Student: The target is an AMMECR1 domain-containing protein from unclassified Candidatus Gracilibacteria.

Target sequence: MHEVVRKTLQIYLRERRVLGHSDFPQDDLSYLNEKNAVFVTLYFGGKVIASQGRINCKKENTLYECVDLALACLTDPRFAENLKNPDLLDQINIRVDTFAPSSRRILRNISELNVRDEGIIFLSQNLGKLSVILPNMIKENPTSEAYFELAKQKAGISAELTNADYVIYALKTTVSSDF

Starting minibinder sequence: MSDVLKKFVKEAKKFYKKAKKIARKAKKAGYDKATIRFRFKSGETITYVYFFKNGKLIRVEYR

Predicted structure:
Amino acid sequence: MHEVVRKTLQIYLRERRVLGHSDFPQDDLSYLNEKNAVFVTLYFGGKVIASQGRINCKKENTLYECVDLALACLTDPRFAENLKNPDLLDQINIRVDTFAPSSRRILRNISELNVRDEGIIFLSQNLGKLSVILPNMIKENPTSEAYFELAKQKAGISAELTNADYVIYALKTTVSSDF
Amino acid sequence: MSDVLKKFVKEAKKFYKKAKKIARKAKKAGYDKATIRFRFKSGETITYVYFFKNGKLIRVEYR
Repeated sequence: MHEVVRKTLQIYLRERRVLGHSDFPQDDLSYLNEKNAVFVTLYFGGKVIASQGRINCKKENTLYECVDLALACLTDPRFAENLKNPDLLDQINIRVDTFAPSSRRILRNISELNVRDEGIIFLSQNLGKLSVILPNMIKENPTSEAYFELAKQKAGISAELTNADYVIYALKTTVSSDF
Repeated sequence: MSDVLKKFVKEAKKFYKKAKKIARKAKKAGYDKATIRFRFKSGETITYVYFFKNGKLIRVEYR
């Protein structure tokens, strides 16, 4: 999957062409038969310069979802700020997370999160806010409470919440990366 | 937030408001539990379980 992102960005920046299934090797064509959620994370100099994803597949399949989200990363202000020269594209690192939407599970409380291999989807139904923290995104002292507070902060919520005000999903992802 | 995410969140907010209304009616009727299930346009479901004791809401569970 990370190779799909790299090829998509390379060809689009060079040729302004959006790739289709015929542009990818046969090994990638299995993604045409899937409708998985995709998250693309781009790194430059060890820091995140783009993050784009959806919790459900919007495109017809996982391959086209990945292509679309790779292109969406070009709209992140941090991308333009860090890659003013297209030749620097070779210096980015790419992480792609995929998961089946049906594989996510509702938690009764945050303590049920397996911090070793799960991330969260935080949903505030009353405020209409949603955020995602991918697996292994908290490196120093990863606790379930740290995931919850980071997700709340990312959703722009500083207020105290009661259990009735939000839903938490646990998710596992398949990771493809070049680092 | 993407259009797909906005649609999912909008549906969730609608379900939340509707579930609260149904749960209030169940509480007034003297039930000790109300179970309400909705289906997102994606096909995914969410279930609200409201628990009452002595006419008061004591817990909400999502399934």

Tutor: Every structure here is a computed model, and every binding effect is predicted from those models rather than measured.

Student: Is predicted binding worse or better with Lys13Arg in the binder?

Tutor: Neither; it is about unchanged. Lys13, in helix 1, only grazes target Gln125 and Asn126. Arginine keeps the charge and adds a hydrogen bond to the Asn126 backbone, apparently to little effect. The starting design remains the incumbent.

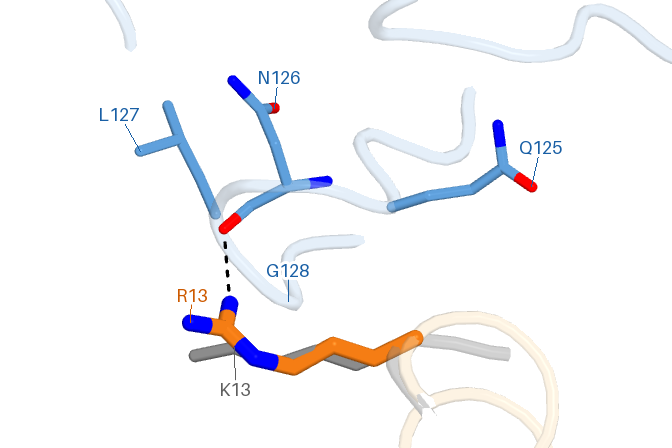
Lys13Arg beside target Gln125 and Asn126, with the old side chain gray, the new one orange and target residues blue. In every panel, a dashed line is a polar contact in that particular model; only those that persist from model to model count as bonds in the text.

Student: What's the predicted binding outcome of Met1Gln with Tyr62Ser?

Tutor: A large reduction. Binder Met1, in a loop, hardly reaches target Gly128. Tyr62, on strand 3, rests against target Ile106, Gln125, Ala164 and Val167, hydrogen bonding to Gln125 and the Ala164 backbone. Serine may be too short to replace it, but this candidate cannot be placed reliably, and neither substitution is isolated.

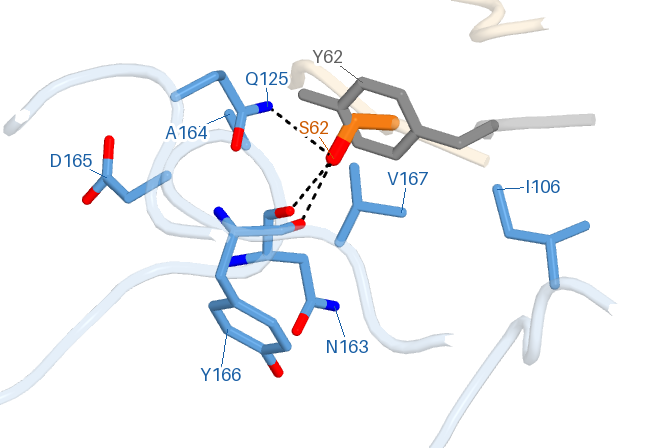
Tyr62Ser among target Ile106, Gln125, Ala164 and Val167.

Student: Do Ser2Gly and Tyr48Leu make the modelled association less stable?

Tutor: Yes, far less stable. The binder's loop residue Ser2 lies against target Arg54, while Tyr48, on strand 2, touches and hydrogen bonds to target Gln125. Glycine adds flexibility, and leucine's side chain cannot hydrogen bond. Either could hurt, but the new contacts are too uncertain to tell.

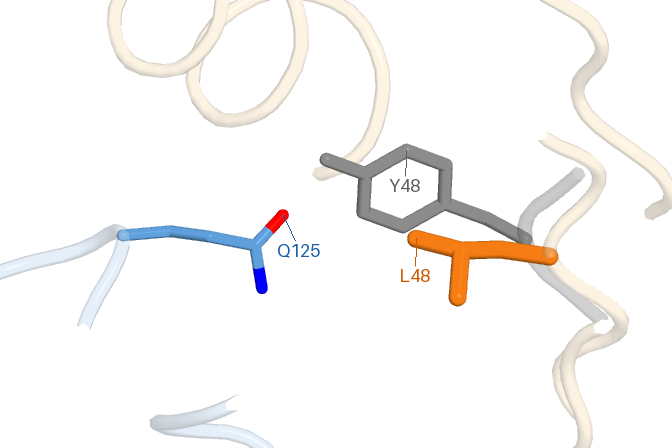
Tyr48Leu near target Gln125, overlaid on the incumbent's pose.

Student: Quick check on Glu61Ala with Tyr62Met: predicted gain, loss, or wash?

Tutor: A large loss. On strand 3, binder Glu61 only brushes target Arg108, so I suspect Tyr62Met more: methionine offers hydrophobic bulk but poorly replaces tyrosine's hydrogen bonds. No dependable arrangement emerges to confirm that.

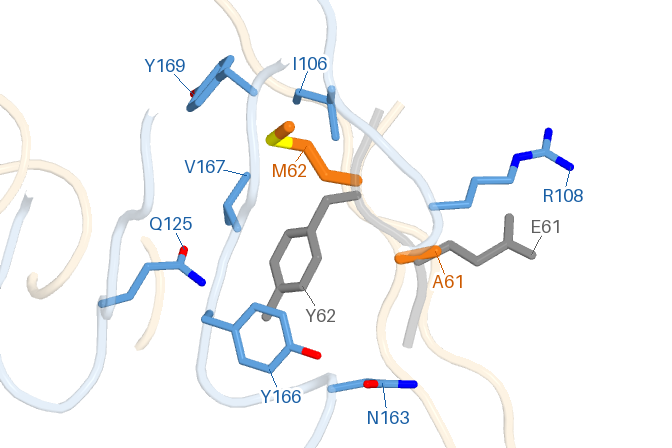
Tyr62Met and Glu61Ala overlaid on the incumbent's pose, near target Ile106, Arg108 and Gln125.

Student: Is binding expected to be worse or better with Glu44Gln and Val60Leu?

Tutor: Far worse. Binder Glu44, on strand 2, forms a salt bridge with target Arg104, and Val60, on strand 3, meets target Ala164. Glutamine removes the charge, while leucine might crowd its neighbor. Both are inferences, since the model finds no convincing way to seat this candidate.

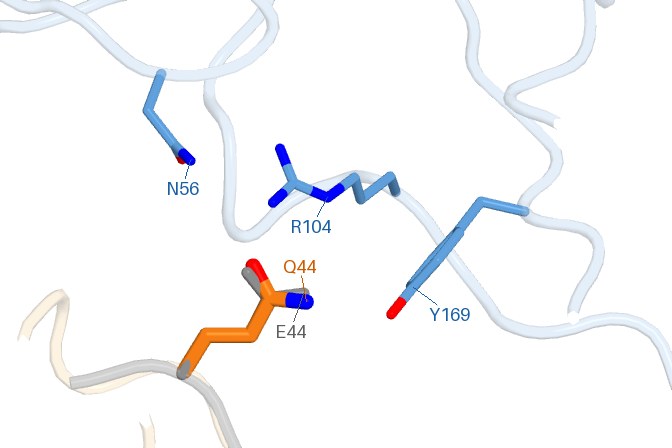
Glu44Gln overlaid on the incumbent's pose, near target Asn56, Arg104 and Tyr169.

Student: What happens to predicted binding with Lys13Ala and Tyr16Phe?

Tutor: It falls sharply. Binder Tyr16, in helix 1, lies along target Gln125 and Asn126 and hydrogen bonds to Asp165. Phenylalanine lacks the necessary hydroxyl. That seems likelier to matter than trimming the peripheral Lys13, though the substitutions come together and the resulting geometry is unresolved.

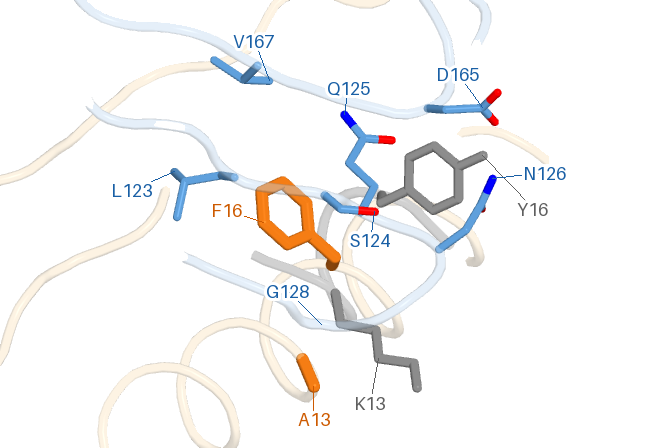
Tyr16Phe and Lys13Ala near target Gln125, Asn126 and Asp165.

Student: Do Val9Ile and Lys13Ser destabilize the modelled complex?

Tutor: No, stability is about the same. In helix 1, isoleucine touches target Gly128 and Leu130 just as valine does. Binder Ser13 gains a hydrogen bond to the backbone of target Gln125, while Tyr62 loses its packing against that residue. Neither substitution is kept.

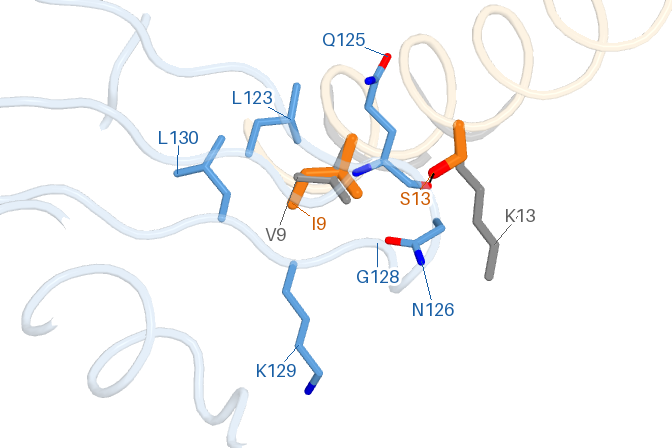
Val9Ile and Lys13Ser near target Gln125, Gly128 and Leu130.

Student: Leu5Asp with Tyr48Lys: gain, loss, or wash in the predictions?

Tutor: A large gain, and this candidate becomes the incumbent. Binder Leu5, in helix 1, simply leans on target Ile55. Aspartate contacts target Arg54, Ile55 and Leu130, and hydrogen bonds to the Ile55 and Asn56 backbones and the Asn56 side chain. A carboxylate suits a loop offering backbone NH groups.

Binder Lys48 preserves the bond to target Gln125 and adds one to the Ala164 backbone, although Tyr62 lets go of Gln125. Both substitutions plausibly contribute.

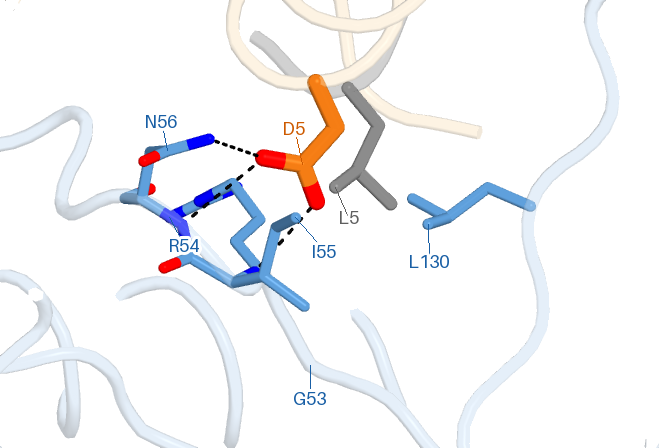
Leu5Asp beside target Arg54, Ile55, Asn56 and Leu130.

Student: Is computed binding worse or better with Phe8Leu and Val9Gln?

Tutor: Far worse. In helix 1, binder Phe8 covers target Ile55, and Val9 meets Leu123, Gly128 and Leu130. Leucine shifts to Leu123, while glutamine leaves it and bonds to the Gly128 backbone. Binder Lys48 also loses its bond to target Ala164. This largely hydrophobic patch may be less well covered, though the blame cannot be divided.

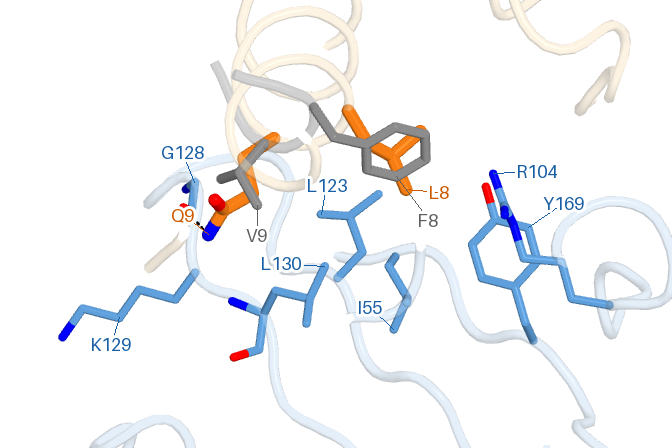
Val9Gln and Phe8Leu near target Ile55, Leu123, Gly128 and Leu130.

Student: What's the expected binding outcome of Ala12Ser with Ile46Leu?

Tutor: An improvement, so both carry forward. In helix 1, serine keeps alanine's contact with target Leu123 and offers a hydroxyl to Gln125, where alanine bonds only through its backbone. On strand 2, leucine keeps target Val167 but gives up Ile106. Binder Tyr62 also leaves Ile106 and regains Gln125. Richer bonding around Gln125 may explain the pair's advantage.

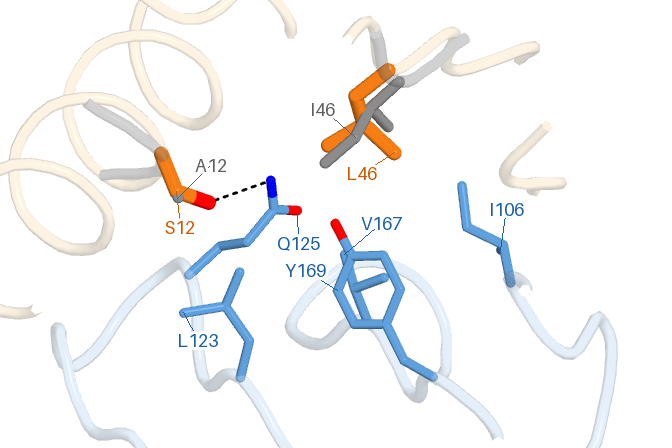
Ile46Leu and Ala12Ser near target Ile106, Leu123, Gln125 and Val167.

Student: Do Ser2Thr and Glu44Ala make the predicted association less stable?

Tutor: Yes, it becomes less stable. Threonine touches target Arg54 as serine does, but alanine forfeits the salt bridge to target Arg104 and finds no lasting partner. The missing charge pair is the likelier cause.

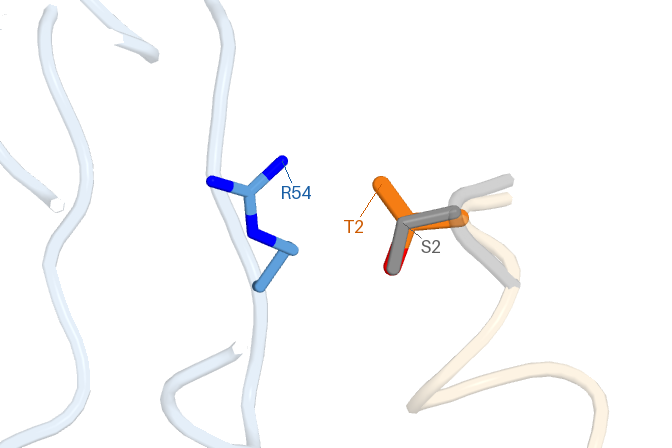
Ser2Thr beside target Arg54.

Student: Quick check on Tyr16Asp with Lys48Arg: computed gain, loss, or wash?

Tutor: A loss. Aspartate retains only target Gln125, dropping tyrosine's contacts with Asn126 and Asp165, whose negative charge may also repel it. Arginine trades lysine's hold on target Ala164 for a hydrogen bond to Gln125. Either change could be responsible.

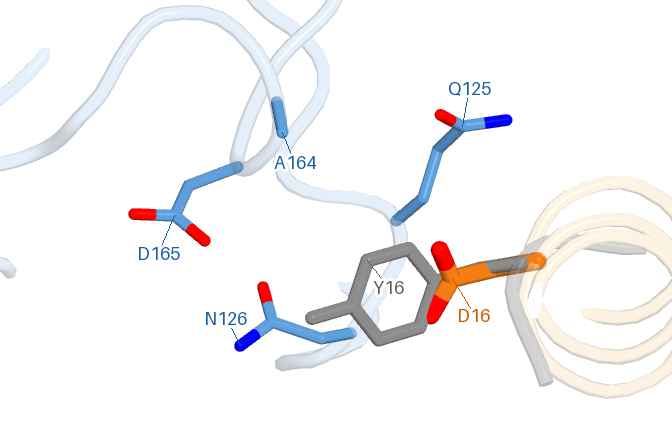
Tyr16Asp near target Gln125, Asn126 and Asp165.

Student: Is predicted binding worse or better with Phe8Gln?

Tutor: Far worse. Glutamine hydrogen bonds to target Asn56 and Arg104 but abandons Ile55. Because this substitution stands alone, it suggests that the ring's packing against Ile55 is worth more than those polar contacts.

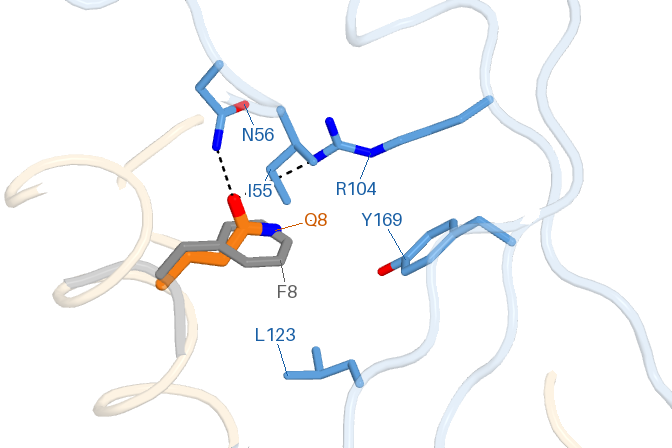
Phe8Gln among target Ile55, Asn56 and Arg104.

Student: What does Phe15Leu do to modelled binding?

Tutor: It reduces it. Binder Phe15, in helix 1, only skims target Gln125, and leucine makes no consistent contact, so direct interactions explain little. The effect may be indirect: binder Tyr62 shifts from target Gln125 toward Ile106, Arg108 and Asn163.

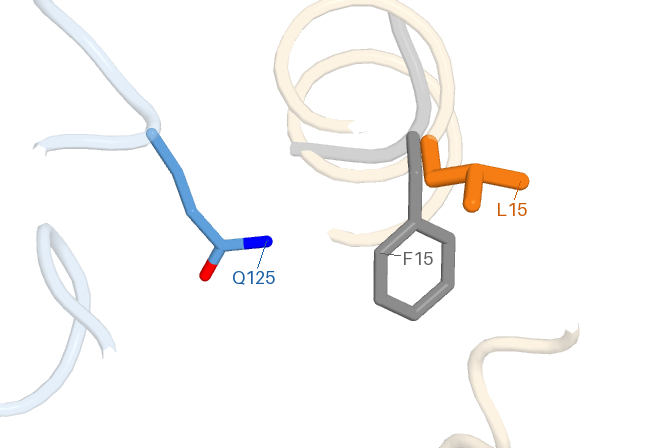
Phe15Leu near target Gln125.

Student: Do Phe8Tyr and Tyr62Asp make the computed complex less stable?

Tutor: No, stability is about the same, and the incumbent stays. Binder Tyr8 keeps a ring on target Ile55 and adds hydrogen bonds to Arg104 and Tyr169. Binder Asp62 loses the bonds to target Gln125 and Ala164, leaving only glancing contacts. A gain might offset a loss, or both might be nearly neutral.

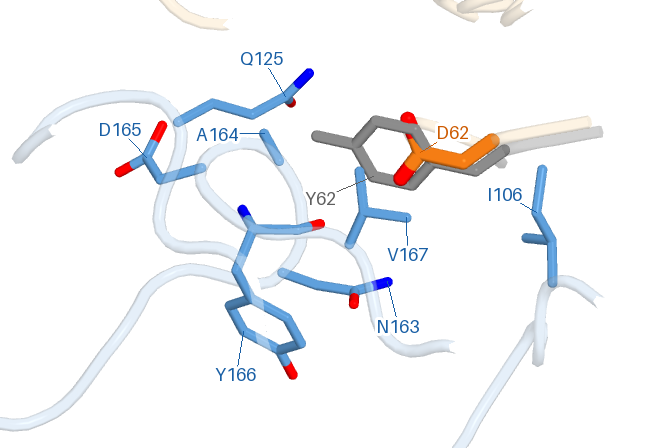
Tyr62Asp near target Gln125, Ala164, Tyr166 and Val167.

Student: And Glu44Met: predicted gain, loss, or wash?

Tutor: A loss. Methionine lies against target Arg104 and Tyr169 but cannot form the salt bridge. With no accompanying substitution, this supports a preference for negative charge here, consistent with the glutamine and alanine candidates.

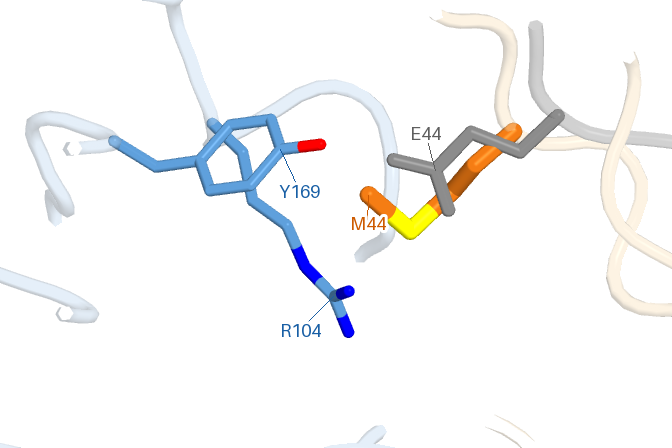
Glu44Met beside target Arg104 and Tyr169.

Student: Is binding predicted to be worse or better with Tyr62Asn?

Tutor: Better, making this the incumbent. Asparagine gives up tyrosine's bonds to target Gln125 and the Ala164 backbone, but still touches Val167 and hydrogen bonds to the Tyr166 backbone. A well-placed amide can apparently replace the ring. Serine, methionine and aspartate lack that amide, though their candidates also differ elsewhere.

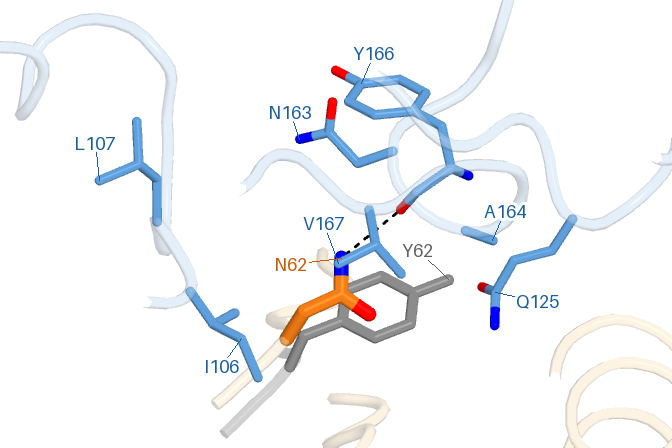
Tyr62Asn near target Gln125, Ala164, Tyr166 and Val167.

Student: What's the predicted binding outcome of Asp5Gly with Asn62Tyr?

Tutor: A large reduction. Glycine scarcely reaches target Ile55 and loses aspartate's hydrogen bonds to that loop. A new salt bridge from binder Asp3 to target Arg54 does not rescue it. Restored Tyr62 bonds to target Gln125 and the Ala164 and Tyr166 backbones. That reversal alone undoes a more modest gain, so losing Asp5 probably accounts for the rest.

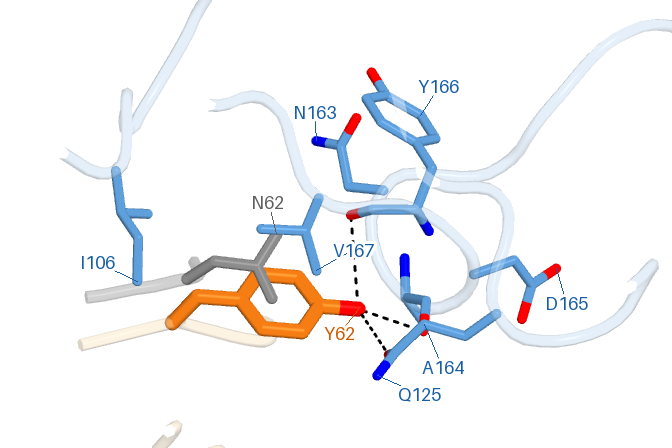
Asn62Tyr near target Gln125, Ala164, Tyr166 and Val167.

Student: Which design comes out best overall?

Tutor: The one carrying Leu5Asp, Ala12Ser, Ile46Leu, Tyr48Lys and Tyr62Asn, which is predicted to bind far better than the start, with a confidently modelled interface.

Final sequence: MSDVDKKFVKESKKFYKKAKKIARKAKKAGYDKATIRFRFKSGETLTKVYFFKNGKLIRVENR

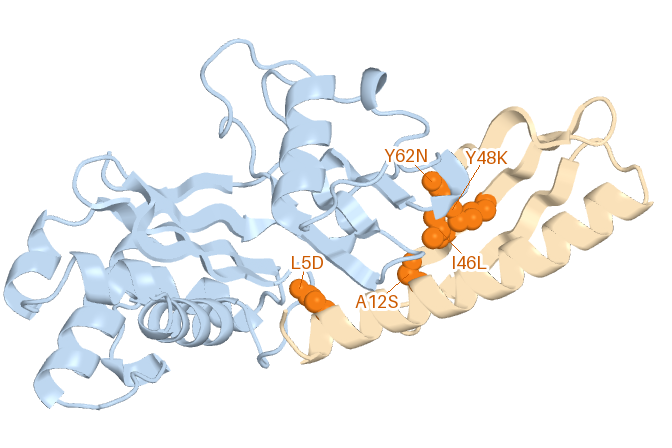
The final complex, with the target pale blue, the binder pale orange and side chains that differ from the start as orange spheres.

Student: What does this target want from a binder?

Tutor: Along binder helix 1, the predictions favor aspartate at 5 to bond with the target's Ile55 and Asn56 loop, an aromatic ring at 8 over Ile55, and a branched hydrophobic residue at 9 against Leu130. Serine at 12 and tyrosine at 16 supply hydrogen bonds to target Gln125 and Asp165. Phenylalanine is preferred to leucine at 15, while position 13 tolerates arginine or serine.

On the binder's strands, they favor glutamate at 44 opposite target Arg104, a hydrophobic residue at 46 against Val167, lysine at 48 reaching Gln125 and Ala164, and asparagine at 62 for the Tyr166 backbone. The evidence for 9, 12, 16, 46 and 48 comes only from paired substitutions, so those preferences are less certain.

The predictions argue against removing the charge at 44, stripping the side chain from 5, or exchanging the ring at 8 for a flexible polar side chain, even one that makes new hydrogen bonds.